An arginine on one of the target's helices stood out at this site, because both antibody chains gathered around it. The target was a carrier domain-containing protein from Lentisphaerota, possibly just one domain of it, and the binder was an antibody Fv with heavy (HC) and light (LC) chains. All structures and effects described here were computed, and none was checked by experiment.

Target sequence: MENPTADQVKAWLLEEISAITGTDAKLIDPSHSLSQNGISSMGFVELLIGISREFKIELLNSELSASDVASIDAFAAKIARTGS

Starting design: VH: EVQLVESGGGLVQPGGSLRLSCAASGFTFSDHIMNWVRQAPGKGLEWVANIYRSGVLKYYVDSVRGRFTISRDNAKNSLYLQMNSLRAEDTAVYYCAREQRIRGTIPYRFLQYWGQGTLVTVSS VL: DIQMTQSPSTLSASVGDRVTITCRASQSISNFLAWYQQKPRKAPKLLIYKASTLQSGVPSRFSGSGSGTEFTLTISSLQPDDFATYYCQQDWYYPLTFGGGTKVEIK

Structure prediction before any mutation:
Amino acid sequence: MENPTADQVKAWLLEEISAITGTDAKLIDPSHSLSQNGISSMGFVELLIGISREFKIELLNSELSASDVASIDAFAAKIARTGS
Amino acid sequence: EVQLVESGGGLVQPGGSLRLSCAASGFTFSDHIMNWVRQAPGKGLEWVANIYRSGVLKYYVDSVRGRFTISRDNAKNSLYLQMNSLRAEDTAVYYCAREQRIRGTIPYRFLQYWGQGTLVTVSS
Amino acid sequence: DIQMTQSPSTLSASVGDRVTITCRASQSISNFLAWYQQKPRKAPKLLIYKASTLQSGVPSRFSGSGSGTEFTLTISSLQPDDFATYYCQQDWYYPLTFGGGTKVEIK
Repeated sequence: MENPTADQVKAWLLEEISAITGTDAKLIDPSHSLSQNGISSMGFVELLIGISREFKIELLNSELSASDVASIDAFAAKIARTGS
Repeated sequence: EVQLVESGGGLVQPGGSLRLSCAASGFTFSDHIMNWVRQAPGKGLEWVANIYRSGVLKYYVDSVRGRFTISRDNAKNSLYLQMNSLRAEDTAVYYCAREQRIRGTIPYRFLQYWGQGTLVTVSS
Repeated sequence: DIQMTQSPSTLSASVGDRVTITCRASQSISNFLAWYQQKPRKAPKLLIYKASTLQSGVPSRFSGSGSGTEFTLTISSLQPDDFATYYCQQDWYYPLTFGGGTKVEIK
């Protein structure tokens, strides 16, 4: 998918985090960080690879600020801005 | 045992519409990404569309985009394909297929379980 | 879209032969490749996923290899049940794409 909206990216993140952690997607709090929702450092690398495959967006870890990953909502917005 | 049963195929004129259904049993349907794959008579396999678990994310092959709509009803364990503006090139057996779920790895998208298929013939 | 080129399109072989089918991707797909077997008027059956992992219940005479852009399916000693059409499929990017198929026929 090219040029995803932040809402489309968020929907994908919730499904992927649910699959990685085993948590019901409706129990995932998008106002919380990836780590607060149970994503390890390895899980984060897997998400970046998944973002590349799903949206054709290449994100380097060095390009992510603390605010970019402070919540799932912020991360979805960063990804959507990067793909535009 | 996992079962996928397609229905709704038939003969239709160009420009017509059909709705395909796939009834799923033997697994938790809502946990799986579902796919439609078609095969024209005597030809190879062509992936058509998929739909993610919640039904929010959907993907289509370019040749059907804007004409076909994939949907699911997780309460009824059912997958659907609404096919509009049908063309002769859409003539095929249509298969319902389940993506394999592998936890703890980068997602793979191979198709472990397939239905028997339903024939759609688009002809004057 | 990732194009999958499969060769040969048709292969004639005898029972007991070693059969090799190749599949080439138009770009690197790492190990995101599956192999399917299809018999006439039947649904495809998954044989191999992750390029080299045998699906449960698939005979050990089937093996897969490759990574990146070149992949092979090998049948070490062809059996009567193995006369079928074989498809590769990349599962790295949407749309998912299949090779054109290889029909393995009795010589």

Numbering runs sequentially along each chain rather than following an antibody scheme, and residues without an HC or LC label belong to the target.

The arginine was R53. LC F32, W92 and Y93 lay against it, along with HC I106, while LC D91 and HC P107 made backbone hydrogen bonds with it. Its neighbor E54 accepted hydrogen bonds from HC Y52 and Y59 and formed a salt bridge with HC R109. On another helix, CDR-H2 covered A11 and W12 and held E15 through HC R53 and S54. Each trial was compared with the baseline, the best design up to that point.

## Trial 1: LC 92 and 93

LC W92→L with LC Y93→R had a negative predicted effect. Both CDR-L3 aromatics had rested against R53. The leucine still did, but lost the backbone hydrogen bond, and the new arginine only grazed it. Elsewhere, HC S54 lost its hydrogen bonds to E15. Flat rings suit an arginine's planar tip, whereas another positive charge can repel it, which may explain the result. The starting design remained the baseline.

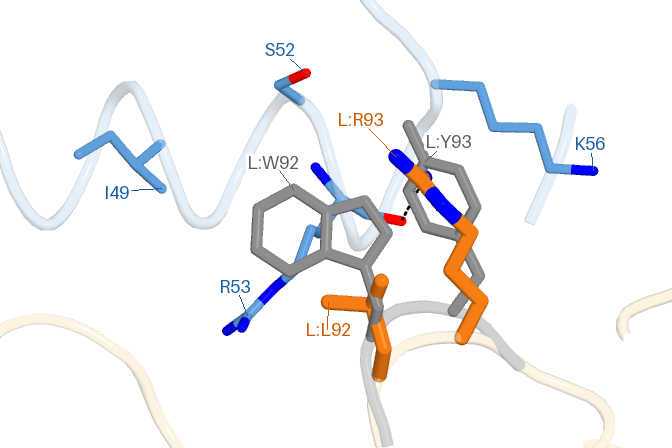
LC W92→L and Y93→R near target I49, R53 and K56, with old side chains in gray, new ones in orange and target residues in blue. Dashes in these pictures mark polar contacts in a single prediction; the text counts only contacts that most of the models share.

## Trial 2: HC 59 and 104

With HC Y59→S and HC G104→R, computed binding went down. The CDR-H2 tyrosine had contacted M1 and E54 and hydrogen-bonded to the latter, and the short serine kept no stable contact. In CDR-H3, the arginine reached the backbone of T21, where glycine had only brushed E46. That new hydrogen bond apparently did not repay the loss of the tyrosine, and neither substitution was kept.

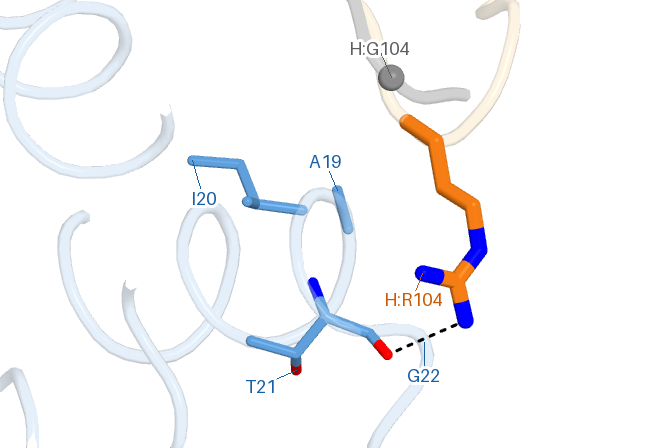
HC G104→R beside target A19, I20, T21 and G22.

## Trial 3: HC 31 and 103

HC D31→R together with HC R103→L was predicted to be beneficial. In CDR-H3, the arginine had hovered near A19 and G22, whereas leucine settled onto A19, a natural nonpolar partner. HC 31, in CDR-H1, made no lasting contact before or after, although turning a negative charge positive might help at a distance on this glutamate-rich face. Their separate shares were unknown, and both entered the baseline.

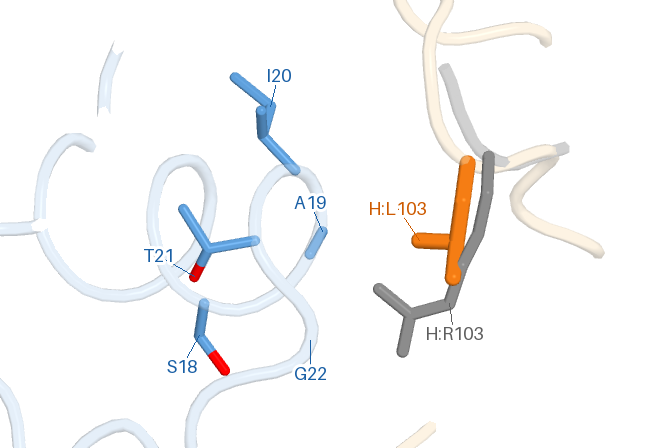
HC R103→L beside the target stretch from S18 to G22, including A19.

## Trial 4: HC 57 and LC 94

The pair HC L57→Y and LC Y94→R was predicted to be neutral. The CDR-H2 leucine had covered Q8, A11 and W12. Tyrosine gave up A11, reached E54 and F55, and hydrogen-bonded to E54, while HC Y59 lost its own bond to that glutamate. In CDR-L3, arginine lay more closely against E54 than tyrosine had and made a backbone hydrogen bond with K56. HC Y52 also gained a bond to W12. Gains and losses seemed to balance, and the baseline stood.

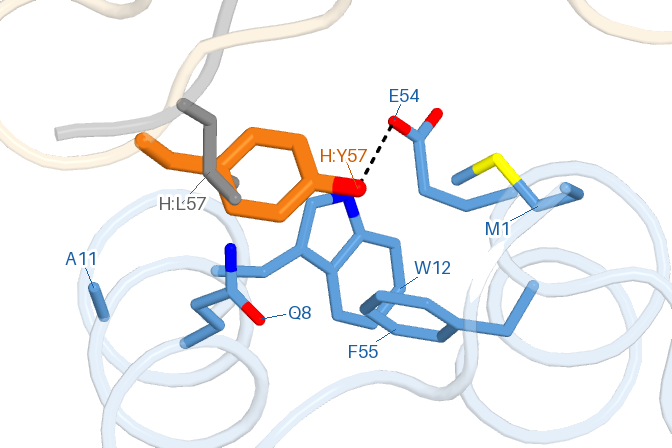
HC L57→Y among target Q8, A11, W12, E54 and F55.

## Trial 5: LC 32 and 93

LC F32→W and LC Y93→F were computed to be unfavorable as a pair. The local contacts did not explain why: LC 32, in CDR-L1, still lay against R53, and LC 93 against R53 and K56. The heavy chain shifted, however, gaining contacts at E15, A19 and I20 but losing the HC R101 salt bridge to E16, the HC P107 bond to R53 and the HC L57 contact with Q8. Ring size may matter here as well as aromatic character. Both substitutions were dropped.

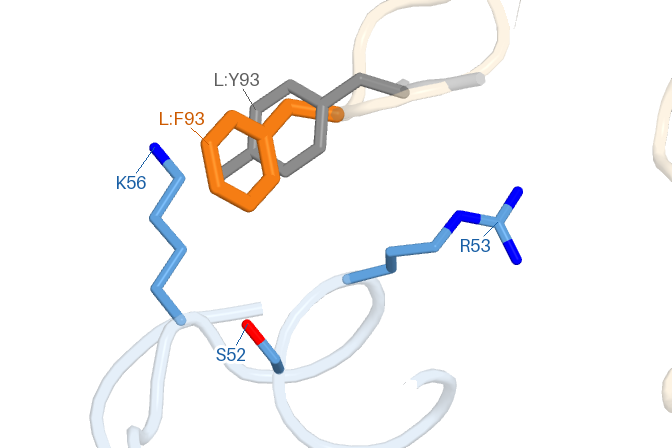
LC Y93→F next to target S52, R53 and K56.

## Trial 6: HC 57 and 106

Combining HC L57→F with HC I106→D was expected to reduce affinity. Phenylalanine kept A11 and W12 and exchanged Q8 for M1, while the neighboring HC Y52, V56 and Y59 each gave up some packing. The CDR-H3 isoleucine had lain on E46 and I49, but aspartate made only glancing contact with E46. A carboxylate probably fitted poorly between a glutamate and a hydrocarbon side chain. New contacts at E16, A19 and I20 did not compensate, and the baseline was unchanged.

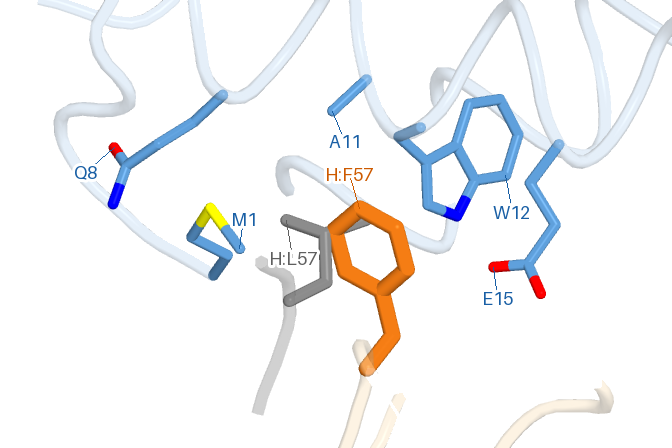
HC L57→F near target M1, Q8, A11, W12 and E15.

## Trial 7: HC 107 and 109

For HC P107→Q with HC R109→D, both in CDR-H3, the predicted effect was strongly negative. Glutamine retained the backbone hydrogen bond with R53 and added one with E16. Aspartate, however, lost the arginine's salt bridge to E54 and found no other partner. HC Y52 also let go of W12 and E54, although LC D91 gained a salt bridge to R53. HC R109 had sat close to the like-charged R53, but pairing with E54 seemed to be worth that cost. The pair was discarded.

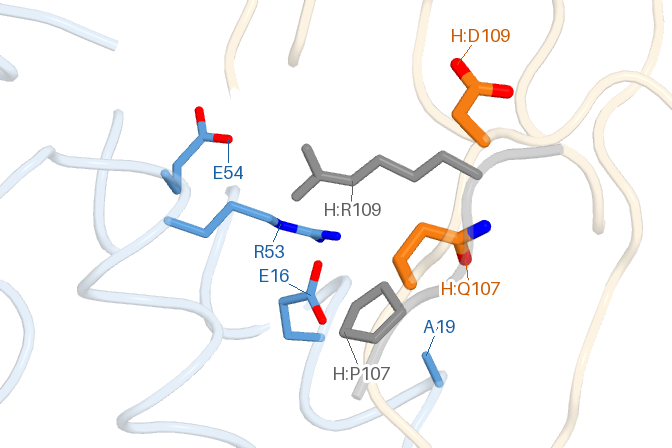
HC P107→Q and R109→D facing target E16, A19, R53 and E54.

## Trial 8: HC 57 and 59

Computed binding fell sharply with HC L57→P and HC Y59→A. Proline stayed on A11 and W12 and traded Q8 for E15, while alanine lost everything the tyrosine had done at M1 and E54. Proline also restricts the backbone and lacks an amide hydrogen, so it may have strained CDR-H2 just as a neighboring anchor was removed. Neither substitution was carried forward.

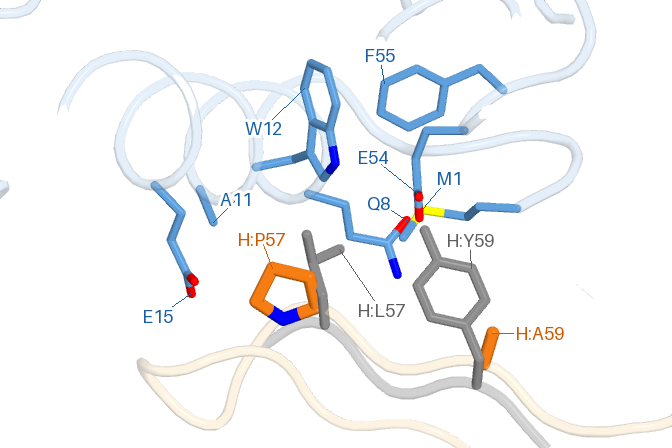
HC L57→P and Y59→A opposite target M1, A11, W12, E15 and E54.

## Trial 9: HC 103 and 106

HC L103→I plus HC I106→T left computed binding about the same. Isoleucine touched A19 more lightly than leucine had, and threonine kept I49 while releasing E46. Threonine is branched like isoleucine and carries no charge, which may be why it was tolerated where aspartate had appeared not to be. The baseline was retained.

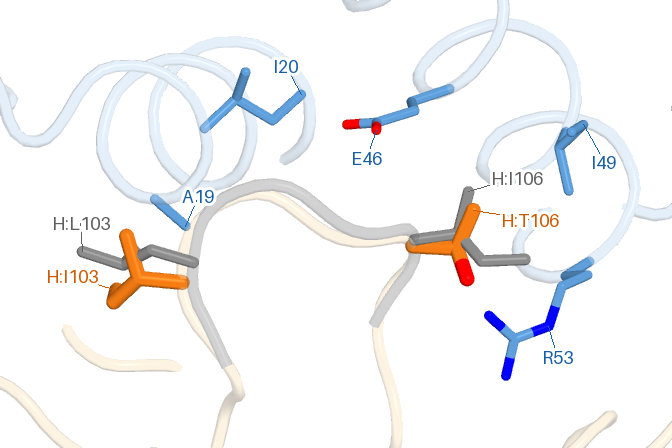
HC L103→I and I106→T near target A19, I20, E46 and I49.

## Trial 10: HC 52 and 54

HC Y52→P with HC S54→F was predicted to be severely deleterious. The tyrosine had spanned both helices, lying on W12 and E15 and hydrogen-bonding to E54, and the serine had bonded to E15. The variant could not be placed reliably on the target, so its contacts could not be read. Removing both hydroxyls and putting proline into CDR-H2 plausibly undid the loop's fit. The pair was set aside.

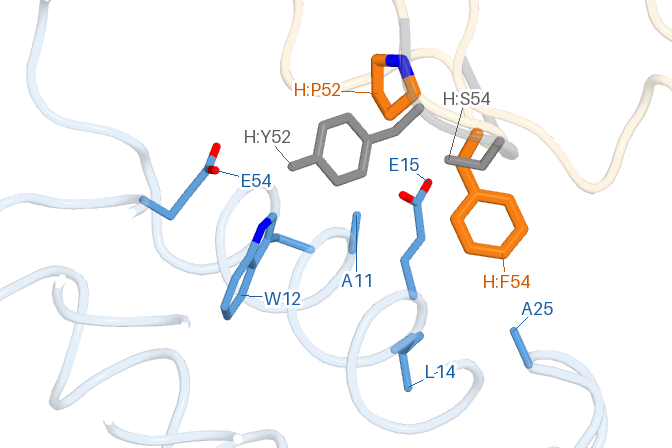
HC Y52→P and S54→F with target A11, W12, E15 and E54.

## Trial 11: HC 101 and 107

The predicted effect of HC R101→V and HC P107→I, both in CDR-H3, was negligible. Valine lost the salt bridge to E16, but HC R53 took up that partner. Isoleucine preserved the backbone bond with the target's R53 and added packing on E46 and I49, while CDR-H2 loosened at Q8, A11 and E15. These exchanges suggested that HC R101 was replaceable. The baseline stayed as it was.

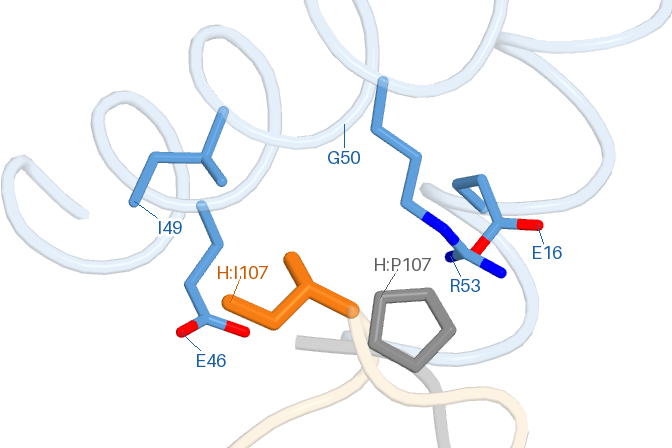
HC P107→I among target E16, E46, I49 and R53.

## Trial 12: HC 53 and 56

Computed binding went down when HC R53→P was joined with HC V56→R in CDR-H2. Proline still touched E15 but made neither the salt bridge nor the backbone hydrogen bond. At HC 56, arginine only skimmed A11, which valine had covered. Each position seemed to have lost its chemical match, one of charge and the other of nonpolar surface. A new bond from HC T105 to E46 was not enough, and the substitutions were not kept.

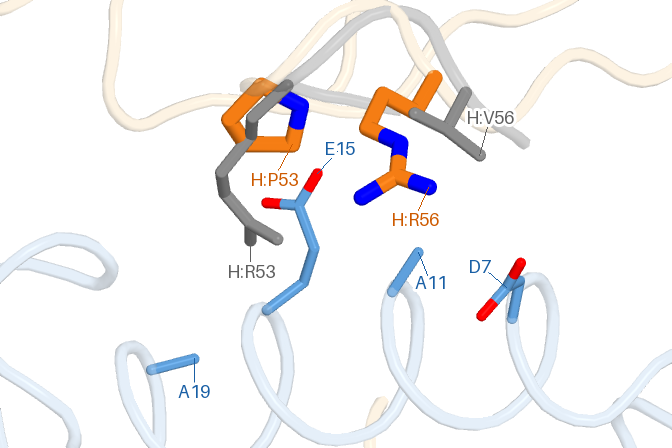
HC R53→P and V56→R beside target D7, A11, E15 and A19.

## Trial 13: HC 59 and 104

HC Y59→L with HC G104→S was computed to be unfavorable. Leucine maintained contact with M1 but lost both the packing and the hydrogen bond at E54, and serine lost even glycine's faint contact with E46. Every replacement of HC Y59 had now given up E54 and fared worse, which pointed to the tyrosine's reach and hydroxyl, though it was never changed alone. The baseline held.

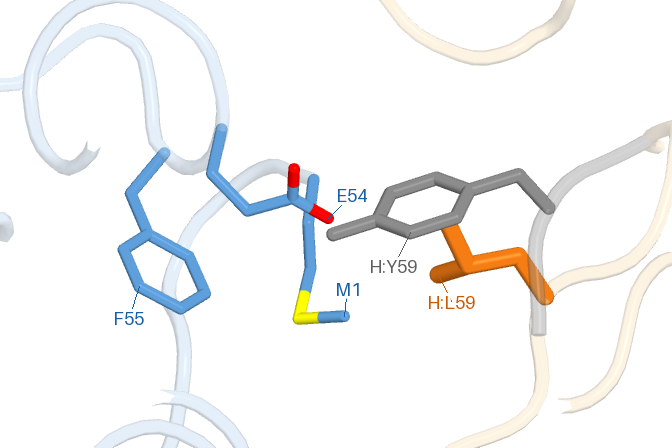
HC Y59→L near target M1, E54 and F55.

## Trial 14: HC 54 and 57

Together, HC S54→L and HC L57→P were expected to reduce affinity greatly. Serine had hydrogen-bonded to E15, and leucine had covered Q8, A11 and W12, but no trustworthy binding arrangement emerged for the variant. As in trial 10, a bulky nonpolar residue at HC 54 came with a proline in CDR-H2, and either could have been responsible. Both were dropped.

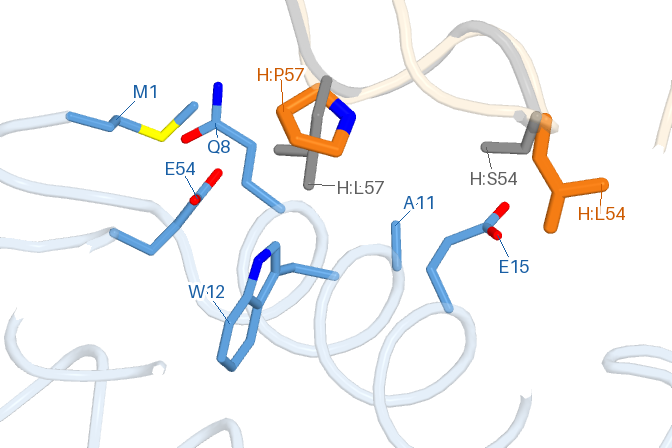
HC S54→L and L57→P with target Q8, A11, W12 and E15.

## Trial 15: HC 104 and 107

HC G104→H with HC P107→T had a positive predicted effect. Histidine left glycine's marginal contact with E46 for a backbone-to-backbone hydrogen bond with A19, and HC T105 formed one too. Threonine gave up proline's bond with R53 and engaged E16 through both side-chain and backbone hydrogen bonds. LC D91 gained a salt bridge to R53, while HC R101 lost its bridge to E16 and HC S54 kept only its backbone bond to E15.

CDR-H3 appeared to have reseated along the E16 to A19 stretch. Since histidine bonded through its backbone, it may have acted by shaping the loop. Neither substitution could be credited alone, and both joined the baseline.

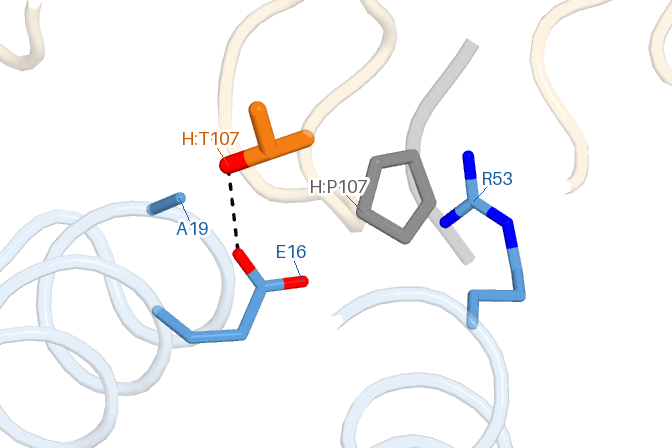
HC P107→T near target E16, A19 and R53.

## Trial 16: HC 54 and LC 32

HC S54→V and LC F32→K were computed to be highly unfavorable. Valine kept the backbone bond and rested against E15, but lysine scarcely met R53, replacing an aromatic partner with a like charge. HC H104 lost its bond to A19, and CDR-H2 slipped from Q8 and A11, despite new CDR-H3 contacts at E16 and L47. Charge repulsion was a plausible cause, though every nonpolar replacement of HC S54 had also accompanied a large predicted loss. The pair was not kept.

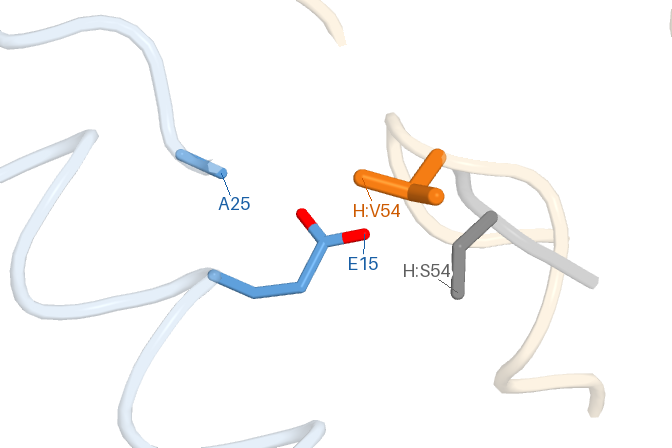
HC S54→V beside target E15 and A25.

## What the target favored

The best design came from trial 15 and carried HC D31→R, R103→L, G104→H and P107→T. Its computed binding was far better than that of the starting design, with moderate confidence in the modelled interface.

Final design: VH: EVQLVESGGGLVQPGGSLRLSCAASGFTFSRHIMNWVRQAPGKGLEWVANIYRSGVLKYYVDSVRGRFTISRDNAKNSLYLQMNSLRAEDTAVYYCAREQRILHTITYRFLQYWGQGTLVTVSS VL: DIQMTQSPSTLSASVGDRVTITCRASQSISNFLAWYQQKPRKAPKLLIYKASTLQSGVPSRFSGSGSGTEFTLTISSLQPDDFATYYCQQDWYYPLTFGGGTKVEIK

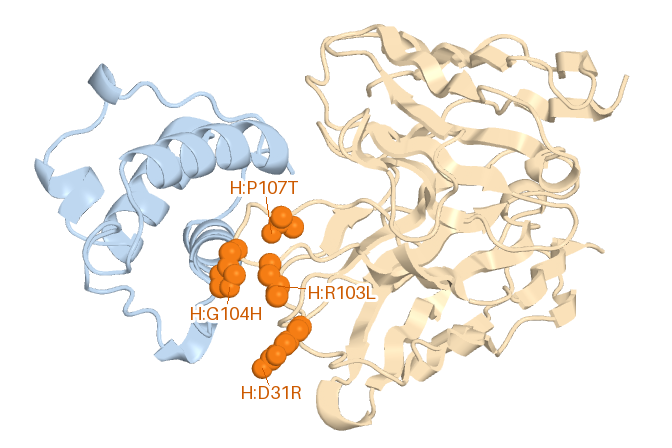
The final complex, with the target in pale blue, the binder in pale orange and the side chains that differ from the start as orange spheres.

Because substitutions always came in pairs, preferences at single positions remained inferences. Around the target's R53, the predictions favored the original aromatics, LC F32, W92 and Y93, with LC D91 as a countercharge. At E54 they favored hydrogen bonds from HC Y52 and Y59 and a salt bridge from HC R109. E15 was best served by the positive HC R53 and the small, polar HC S54, and the A11 and W12 patch by HC V56 and a leucine or tyrosine at HC 57.

CDR-H3 offered the most room for change. There the predictions favored leucine or isoleucine at HC 103, backbone pairing with A19 through HC H104 and T105, an uncharged branched residue at HC 106, and threonine at HC 107 to bond with E16. They disfavored prolines in CDR-H2, nonpolar residues at HC 54, shorter side chains at HC 59, acids at HC 106 or 109, and positive charges in place of the rings around the target's R53.